Client: The target is a phosphopantetheine-binding protein from an unclassified Alkalinema.

Target sequence: MTEIQIKETIFKLLKNIAPDSSPEALGQEDDVRETLGIDSYDFLNFMIGLNEEFGVEIPETDYGKLITLNDMTQYILAHAQS

Starting antibody Fv, each chain numbered sequentially: VH: EVQLVESGGGLVQPGGSLRLSCAASGFTFSESRMHWVRQAPGKGLEWVASISGSTGRISYADSVKGRFTISADTSKNTAYLQMNSLRAEDTAVYYCARLPLYYDSSGGVSGPKLDSYWGQGTLVTVSS VL: DIQMTQSPSSLSASVGDRVTITCRASQSVYSSLAWYQQKPGKAPKLLIYSANTLQSGVPSRFSGSRSGTDFTLTISSLQPEDFATYYCQQYQFEPITFGQGTKVEIK

Predicted starting complex, target first:
């Protein structure tokens, strides 16, 4: 699984949550929630999507680690199984 | 202890307008997403609109876009649904509701999963 | 938009019966699915969220399951207070959508 594949899936999930957003324009270190204007409800559904798409169990205690696009990509690379 | 109370329903002619209110107590809108859901007599549930208390982001069902406006006044802990250009098919009981959501009090996603809370509903009848 | 197709639209059952209601999403909603119970003249009551998590205070005879885009509500032993209409609801994507409902009637 490559970083490019991970980011493409992340963008798809974010587009579903915030359809009028442009997640593909995110900088790697932009705060995703603030930049796209998503709330706790959207974020929960996004986390559910990450779990389903990547098979990654993300405990609630780790949610605070997933702030930027780079954070999410590296988290998935570290925890996803092939 | 959570209460949602709708008001503003009534009889109106086609093309008319009504404004519904949803007064909340036992929680704060600024940490919630609020929804309007309607149910025509003898029919199922239809989602109408939502507003985020934290971001202000709004969504509408296609059936009401351009005619209905959802808003919130967080100082009054109240959500509103302005309904314009009403049609006979808008006849329904209108519920305001807090649907399942998860809130974050620490800058990440943490805290209890939330219940669903519904008001008693307010009837809107659109008839000549 | 995601269509939630609920079946059956109605059923008749006796107290003690095992009742199964299904809900199919037109595309994956992951596990973001809730089940509601509604009695005449009342607001809906949440039974299950996240496809299979029982809401606090809901009897253990209610359960939910998921297989892909198919979701199931099961009542293991129907009680007199369970005669109601049941709705599924997806909350992963906007617009939020409900199934058309399943009326459970006494036989």
């Amino acid at each position: 699984m490559t970083e490019i594949q991970i980011k493409e899936t992340i963008f798809k999930l974010l587009k579903n949550i915030a359809p009028d957003s442009s997640p593909e324009a995110l900088g790697q270190e932009d705060d995703v929630r603030e930049t796209l204007g998503i709330d706790s409800y959207d974020f929960l559904n996004f986390m559910i999507g990450l779990n389903e798409e990547f098979g990654v169990e993300i405990p609630e205690t780790d949610y605070g680690k997933l702030i930027t696009l780079n954070d999410m990509t590296q988290y998935i690379l570290a925890h996803a199984q092939s | 202890e959570v209460q949602l109370v709708e008001s503003g329903g009534g009889l109106v002619q086609p093309g008319g307008s009504l404004r519904l209110s949803c007064a909340a107590s036992g929680f704060t809108f600024s940490e919630s997403r609020m929804h309007w859901v309607r149910q025509a007599p003898g029919k199922g549930l239809e989602w109408v609109a939502s507003i985020s208390g934290s971001t202000g982001r709004i969504s509408y069902a296609d059936s009401v876009k351009g005619r209905f406006t959802i808003s919130a006044d967080t100082s009054k802990n109240t959500a509103y649904l302005q309904m314009n250009s009403l049609r006979a098919e808008d006849t329904a009981v209108y519920y305001c509701a807090r649907l399942p959501l998860y809130y974050d009090s620490s800058g990440g996603v943490s805290g209890p999963k939330l219940d669903s809370y519904w008001g008693q509903g307010t009837l809107v009848t659109v008839s000549s | 938009d995601i269509q939630m197709t609920q079946s059956p639209s109605s059923l008749s059952a006796s107290v003690g019966d095992r009742v199964t209601i299904t809900c199919r999403a037109s595309q994956s909603v992951y596990s973001s699915l809730a089940w509601y119970q509604q009695k005449p003249g009342k607001a809906p009551k949440l039974l299950i969220y996240s496809a299979n998590t029982l809401q606090s205070g809901v009897p253990s005879r209610f359960s939910g399951s998921r297989s892909g885009t198919d979701f199931t509500l099961t009542i293991s032993s129907l009680q007199p207070e369970d005669f109601a209409t049941y709705y599924c609801q997806q909350y992963q994507f906007e617009p939020i959508t409900f199934g058309q409902g399943t009326k459970v009637e006494i036989k």

Consultant: All structures and binding effects here are computational predictions, not measurements.

Client: What does heavy-chain R33K/G108S do?

Consultant: Heavy-chain Arg33, in CDR-H1, forms salt bridges with target Asp39 and Asp42 and rests against Tyr41; Gly108, in CDR-H3, grazes target Gly64. The variant is predicted to destabilize the complex, and no reliable pose emerges. Lysine keeps the charge but may not span both carboxylates as arginine can, though G108S could also contribute.

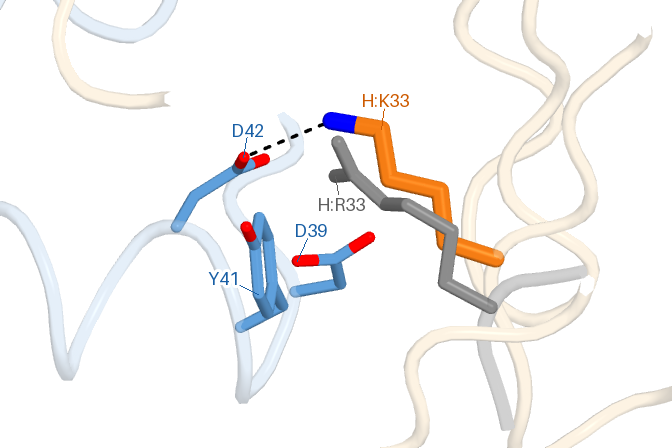
Heavy-chain R33K near target Asp39, Tyr41 and Asp42, with the old side chain gray, the new orange and target residues blue. In every panel, a dashed line is a polar contact in that particular model; the text counts only contacts that most of the models share.

Client: And heavy-chain L99F/L114Y?

Consultant: Neither CDR-H3 leucine touches the target consistently. This pair is predicted to stabilize the complex and becomes the template. Phe99 only brushes target Tyr41, and Tyr114 makes no lasting contact, so contacts hardly explain the gain. The rings might support the loop's shape.

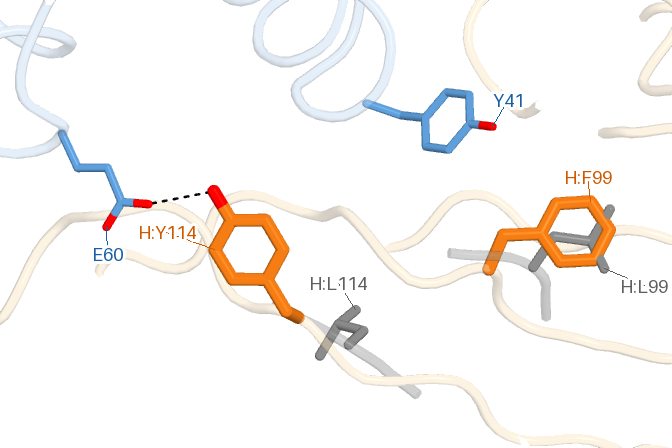
Heavy-chain L99F/L114Y with target Tyr41 and Glu60.

Client: What about heavy-chain L101I/P112V with light-chain S32K?

Consultant: In CDR-H3, Leu101 contacts target Leu44 and Asn45, and Pro112 contacts Leu44 and Glu60. Ser32, in CDR-L1, lightly touches target Asn45 and Ile48. Strong destabilization is predicted, with no dependable pose. Lysine may crowd the target helix, or the heavy-chain changes may reshape the loop.

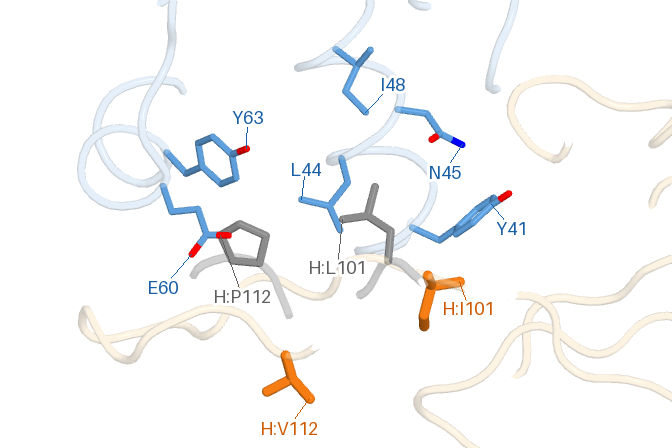
Heavy-chain L101I/P112V with target Leu44, Asn45 and Glu60.

Client: Heavy-chain R33Y with light-chain Q92R?

Consultant: Arg33 pairs with the two target aspartates. Gln92, in CDR-L3, lies against target Asn45 and hydrogen-bonds to its backbone. Together, the changes are predicted to destabilize the complex greatly. The pose is uncertain, but tyrosine cannot form salt bridges, and arginine may fit poorly beside Asn45.

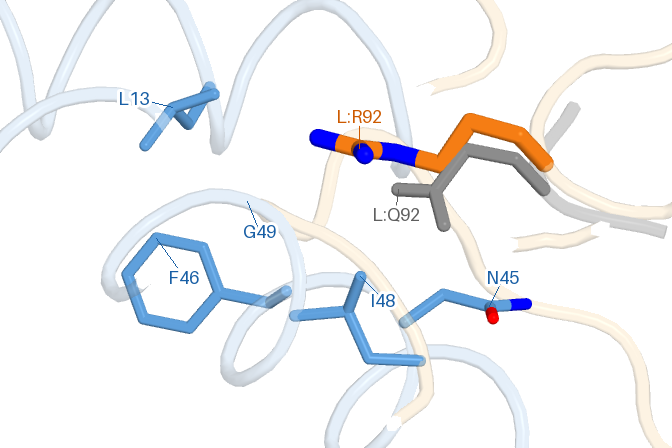
Light-chain Q92R, overlaid on the template's pose, near target Leu13, Asn45 and Phe46.

Client: How does heavy-chain R57S with light-chain Y30D/Q92N fare?

Consultant: Arg57, in CDR-H2, forms a salt bridge with target Asp42. Tyr30, in CDR-L1, covers target Leu13, Ile48, Gly49 and Glu52 and hydrogen-bonds to Glu53, while Gln92 meets Asn45. The prediction is a marked destabilization, without a trustworthy pose. Losing a salt bridge and putting aspartate beside two glutamates are both plausible causes.

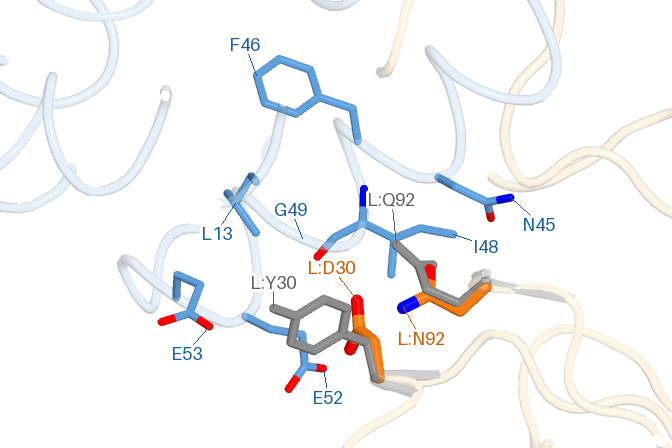
Light-chain Y30D/Q92N, overlaid on the template's pose, with target Asn45, Glu52 and Glu53.

Client: What of heavy-chain R33N alone?

Consultant: Arg33 reaches target Asp39, Asp42 and Tyr41. This single change is predicted to destabilize the complex severely, leaving no convincing pose. Here the loss belongs to position 33: short, neutral asparagine presumably cannot engage the acidic pair.

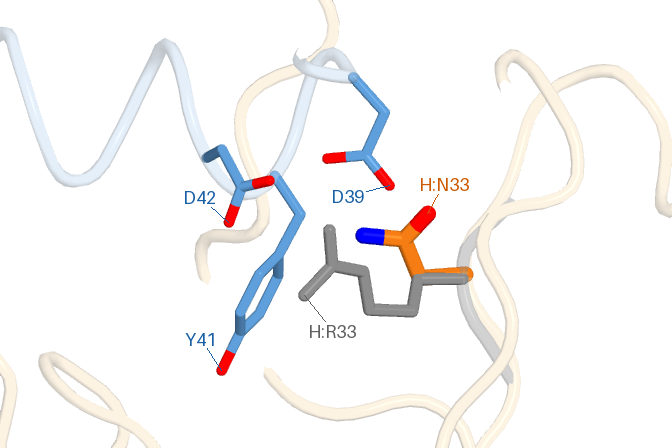
Heavy-chain R33N, overlaid on the template's pose, with target Asp39, Tyr41 and Asp42.

Client: And light-chain Y30L/S32A?

Consultant: Tyr30 spreads over the target from Leu13 to Glu53, and Ser32 skims Asn45 and Ile48. The complex is predicted to be far less stable, and its pose is unresolved. Both changes remove a hydroxyl, and leucine also lacks the broad ring, so hydrophobicity alone may not suffice here.

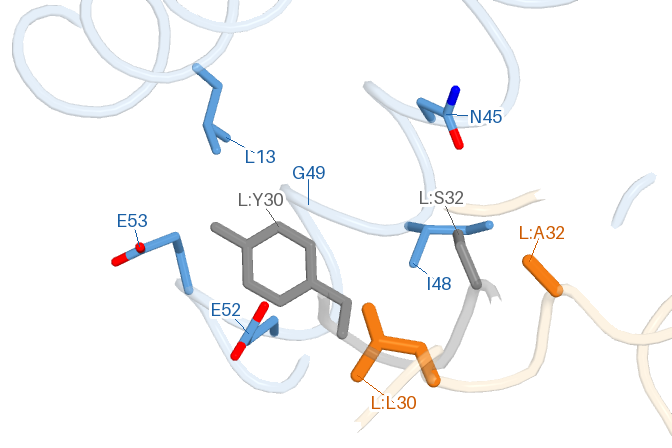
Light-chain Y30L/S32A with target Leu13, Asn45, Ile48 and Glu53.

Client: Heavy-chain R33H with light-chain F93L/I96V?

Consultant: Arg33 holds the target aspartates. In CDR-L3, Phe93 leans on target Asn16, and Ile96 just reaches Tyr41. These changes are predicted to destabilize the complex, with no clear pose. Histidine, shorter and mostly neutral, probably replaces arginine poorly, though the smaller light-chain residues may matter too.

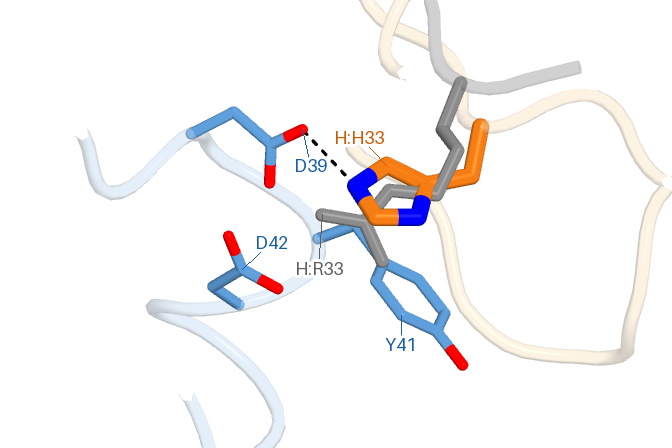
Heavy-chain R33H with target Asp39, Tyr41 and Asp42.

Client: What does light-chain Q92Y do?

Consultant: Gln92 touches target Asn45 and hydrogen-bonds to its backbone. Tyrosine is predicted to stabilize the complex strongly and joins the template. It keeps both interactions and adds packing against target Ile17, while heavy-chain Leu101 gains contact with Tyr41. The ring probably covers hydrophobic surface that glutamine leaves open.

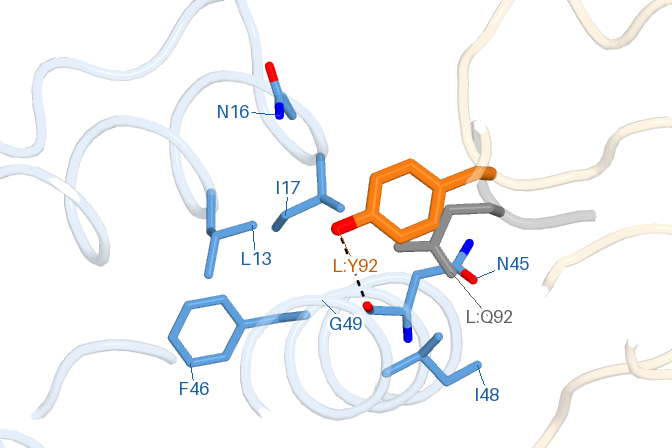
Light-chain Q92Y with target Asn16, Ile17 and Asn45.

Client: And heavy-chain R33W/P112F?

Consultant: Arg33 bridges target Asp39 and Asp42; Pro112 sits against Leu44 and Glu60. A large destabilization is predicted. Trp33 hydrogen-bonds to Asp39 and touches Tyr41, but both salt bridges vanish. Phe112 meets target Leu44 and Tyr63, and light-chain Ser32 loses a hydrogen bond to Asn45. The missing charge is the likeliest cause.

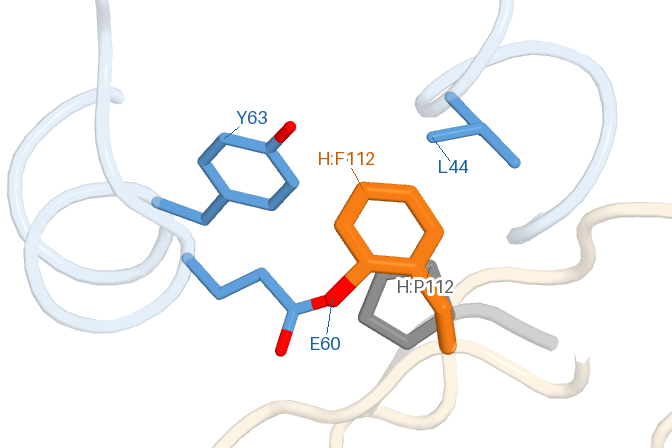
Heavy-chain P112F with target Leu44, Glu60 and Tyr63.

Client: How about heavy-chain Y103F/P112D?

Consultant: Tyr103, in CDR-H3, rests on target Ser40, and Pro112 on Leu44 and Glu60. This variant is predicted to destabilize the complex. Phe103 adds contact with Leu44, both it and heavy-chain Glu31 make backbone hydrogen bonds with Ser40, and heavy-chain Lys113 pairs with Glu60. Yet Asp112 loses steady contact. A carboxylate likely suits this hydrophobic and acidic spot badly enough to outweigh the additions.

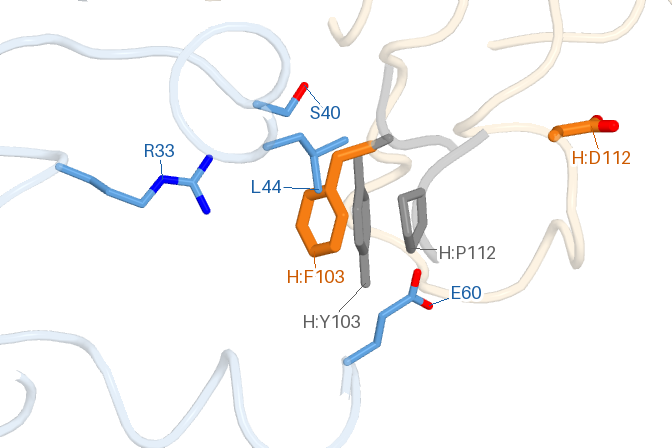
Heavy-chain Y103F/P112D with the target's Arg33, Ser40, Leu44 and Glu60.

Client: Heavy-chain S54D/R57P/P112A?

Consultant: Ser54, in CDR-H2, grazes target Asp39. Arg57 pairs with target Asp42 and hydrogen-bonds to the Ile17 backbone, and Pro112 touches Leu44 and Glu60. The three are predicted to destabilize the complex sharply, with no credible pose. Adding negative charge and removing positive charge beside the aspartates could explain it, as could proline distorting CDR-H2.

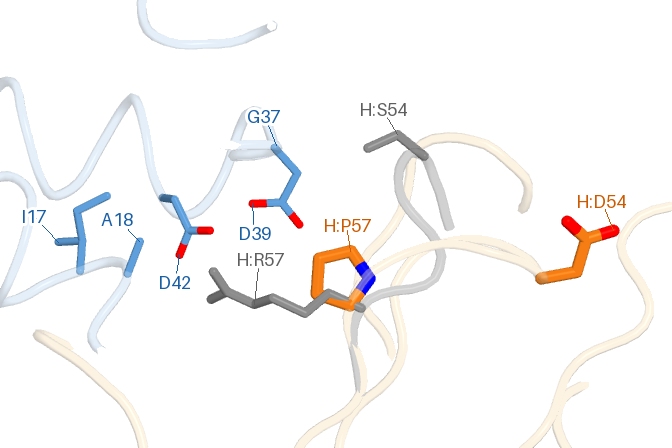
Heavy-chain S54D/R57P, overlaid on the template's pose, with target Ile17, Asp39 and Asp42.

Client: What about heavy-chain S110D with light-chain S32E?

Consultant: Ser110, in CDR-H3, has no regular target contact, while Ser32 hydrogen-bonds to target Asn45. The predicted result is a much less stable complex with an uncertain pose. Both changes bring negative charge toward an acidic target, and glutamate may be too long for serine's place.

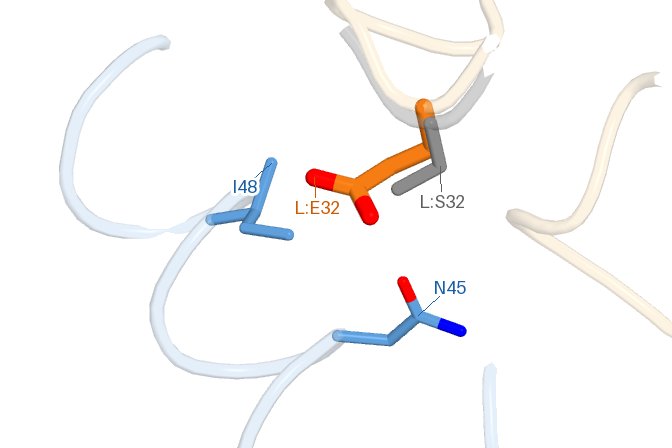
Light-chain S32E, overlaid on the template's pose, with target Asn45 and Ile48.

Client: And heavy-chain R33K/P112F with light-chain Y92L?

Consultant: Arg33 engages the target aspartates, Pro112 contacts Leu44 and Glu60, and Tyr92 touches Ile17 and hydrogen-bonds to the Asn45 backbone. This combination is predicted to destabilize the complex heavily, and no pose is reliable. It gives up both the arginine and the tyrosine ring, so it says little about Phe112.

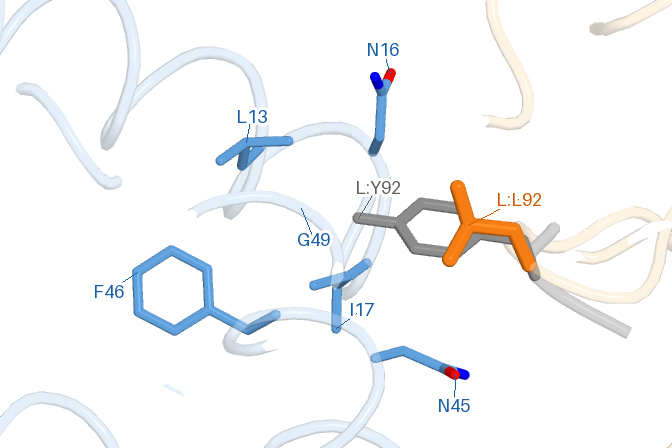
Light-chain Y92L with target Asn16, Ile17 and Asn45.

Client: Heavy-chain P100F/P112F with light-chain I96V?

Consultant: Pro100, in CDR-H3, makes no consistent contact, Pro112 meets target Leu44 and Glu60, and Ile96 brushes Tyr41. The variant is predicted to stabilize the complex, and all three changes enter the template. Phe112 lies against target Leu44, Met47 and Ile48, and heavy-chain Tyr103 shifts from Ser40 to Glu60. Phe100 and Val96 add no contacts. Covering that hydrophobic patch with Arg33 intact probably helps, though no variant isolates Phe112.

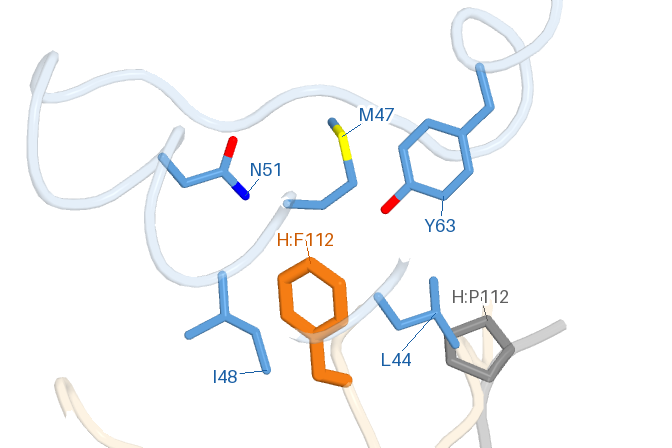
Heavy-chain P112F with target Leu44, Met47 and Ile48, the earlier binder overlaid on the new pose.

Client: What does heavy-chain R33H/F112H with light-chain Y91L do?

Consultant: Arg33 pairs with target Asp39 and Asp42, and Phe112 covers the hydrophobic patch. Tyr91, in CDR-L3, makes backbone hydrogen bonds with target Tyr41 and Asn45. The changes are predicted to destabilize the complex greatly. His33 hydrogen-bonds to Asp39 but forms no salt bridge, His112 loses Met47, Leu91 keeps only the Asn45 bond, and heavy-chain Leu101 leaves Ile48. New contacts from heavy-chain Arg57 to target Gly37 and light-chain Tyr92 to Asn16 apparently cannot compensate.

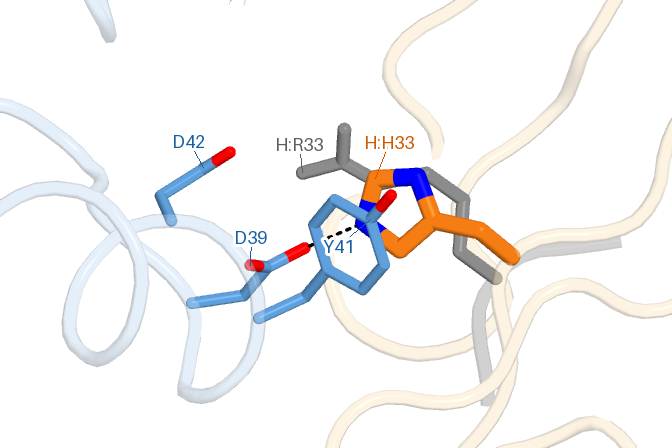
Heavy-chain R33H with target Asp39, Tyr41 and Asp42.

Client: And heavy-chain L101Q/Y114S with light-chain S32A?

Consultant: Leu101 nestles among target Tyr41, Leu44, Asn45 and Ile48, Tyr114 skims Tyr41, and Ser32 hydrogen-bonds to Asn45. Destabilization is predicted. Gln101 hydrogen-bonds to target Ser40 and still touches Tyr41 but leaves the other three. Ser114 has no steady contact, Ala32 cannot keep serine's hydrogen bond, and heavy-chain Phe112 loses Met47. Despite some new contacts elsewhere, trading hydrophobic packing for polar contact seems costly.

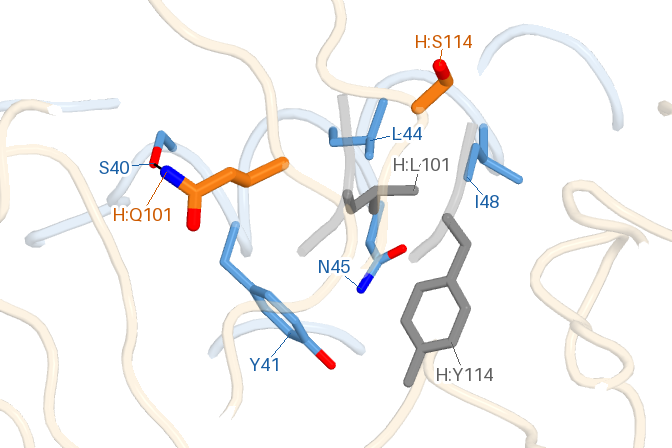
Heavy-chain L101Q/Y114S with target Ser40, Tyr41, Leu44 and Ile48.

Client: Which design comes out best?

Consultant: The template carrying heavy-chain L99F/P100F/P112F/L114Y and light-chain Q92Y/I96V. It is predicted to form a far more stable complex than the starting design, with a confidently modelled interface.

Its sequence: VH: EVQLVESGGGLVQPGGSLRLSCAASGFTFSESRMHWVRQAPGKGLEWVASISGSTGRISYADSVKGRFTISADTSKNTAYLQMNSLRAEDTAVYYCARFFLYYDSSGGVSGFKYDSYWGQGTLVTVSS VL: DIQMTQSPSSLSASVGDRVTITCRASQSVYSSLAWYQQKPGKAPKLLIYSANTLQSGVPSRFSGSRSGTDFTLTISSLQPEDFATYYCQQYYFEPVTFGQGTKVEIK

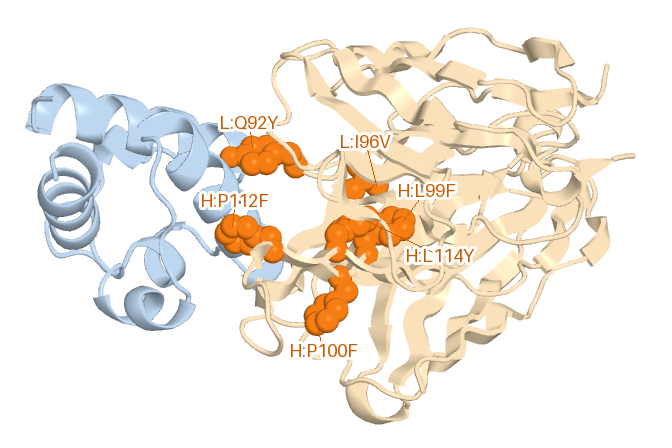
The final complex, with the target pale blue, the binder pale orange and side chains that differ from the start as orange spheres.

Client: So what does this target want from a binder?

Consultant: The predictions favor positive charge at its acidic sites: heavy-chain Arg33 against Asp39 and Asp42, heavy-chain Arg57 against Asp42, and light-chain framework Arg66, which is never varied, against Glu52. Heavy-chain Ser52 adds a hydrogen bond to Asp39.

They favor hydrophobic side chains, heavy-chain Leu101 and Phe112, over target Tyr41, Leu44, Met47 and Ile48. On the light chain, they favor tyrosine at 92 to reach target Ile17 and Asn45, tyrosine at 30 for Leu13 and Glu53, and a small serine at 32 that, like the Tyr91 backbone, hydrogen-bonds to Asn45.

They disfavor replacing heavy-chain Arg33, even with lysine, adding carboxylates near this acidic face, and putting polar residues over the hydrophobic patch. Only heavy-chain R33N and light-chain Q92Y appear alone, so the other preferences are less certain.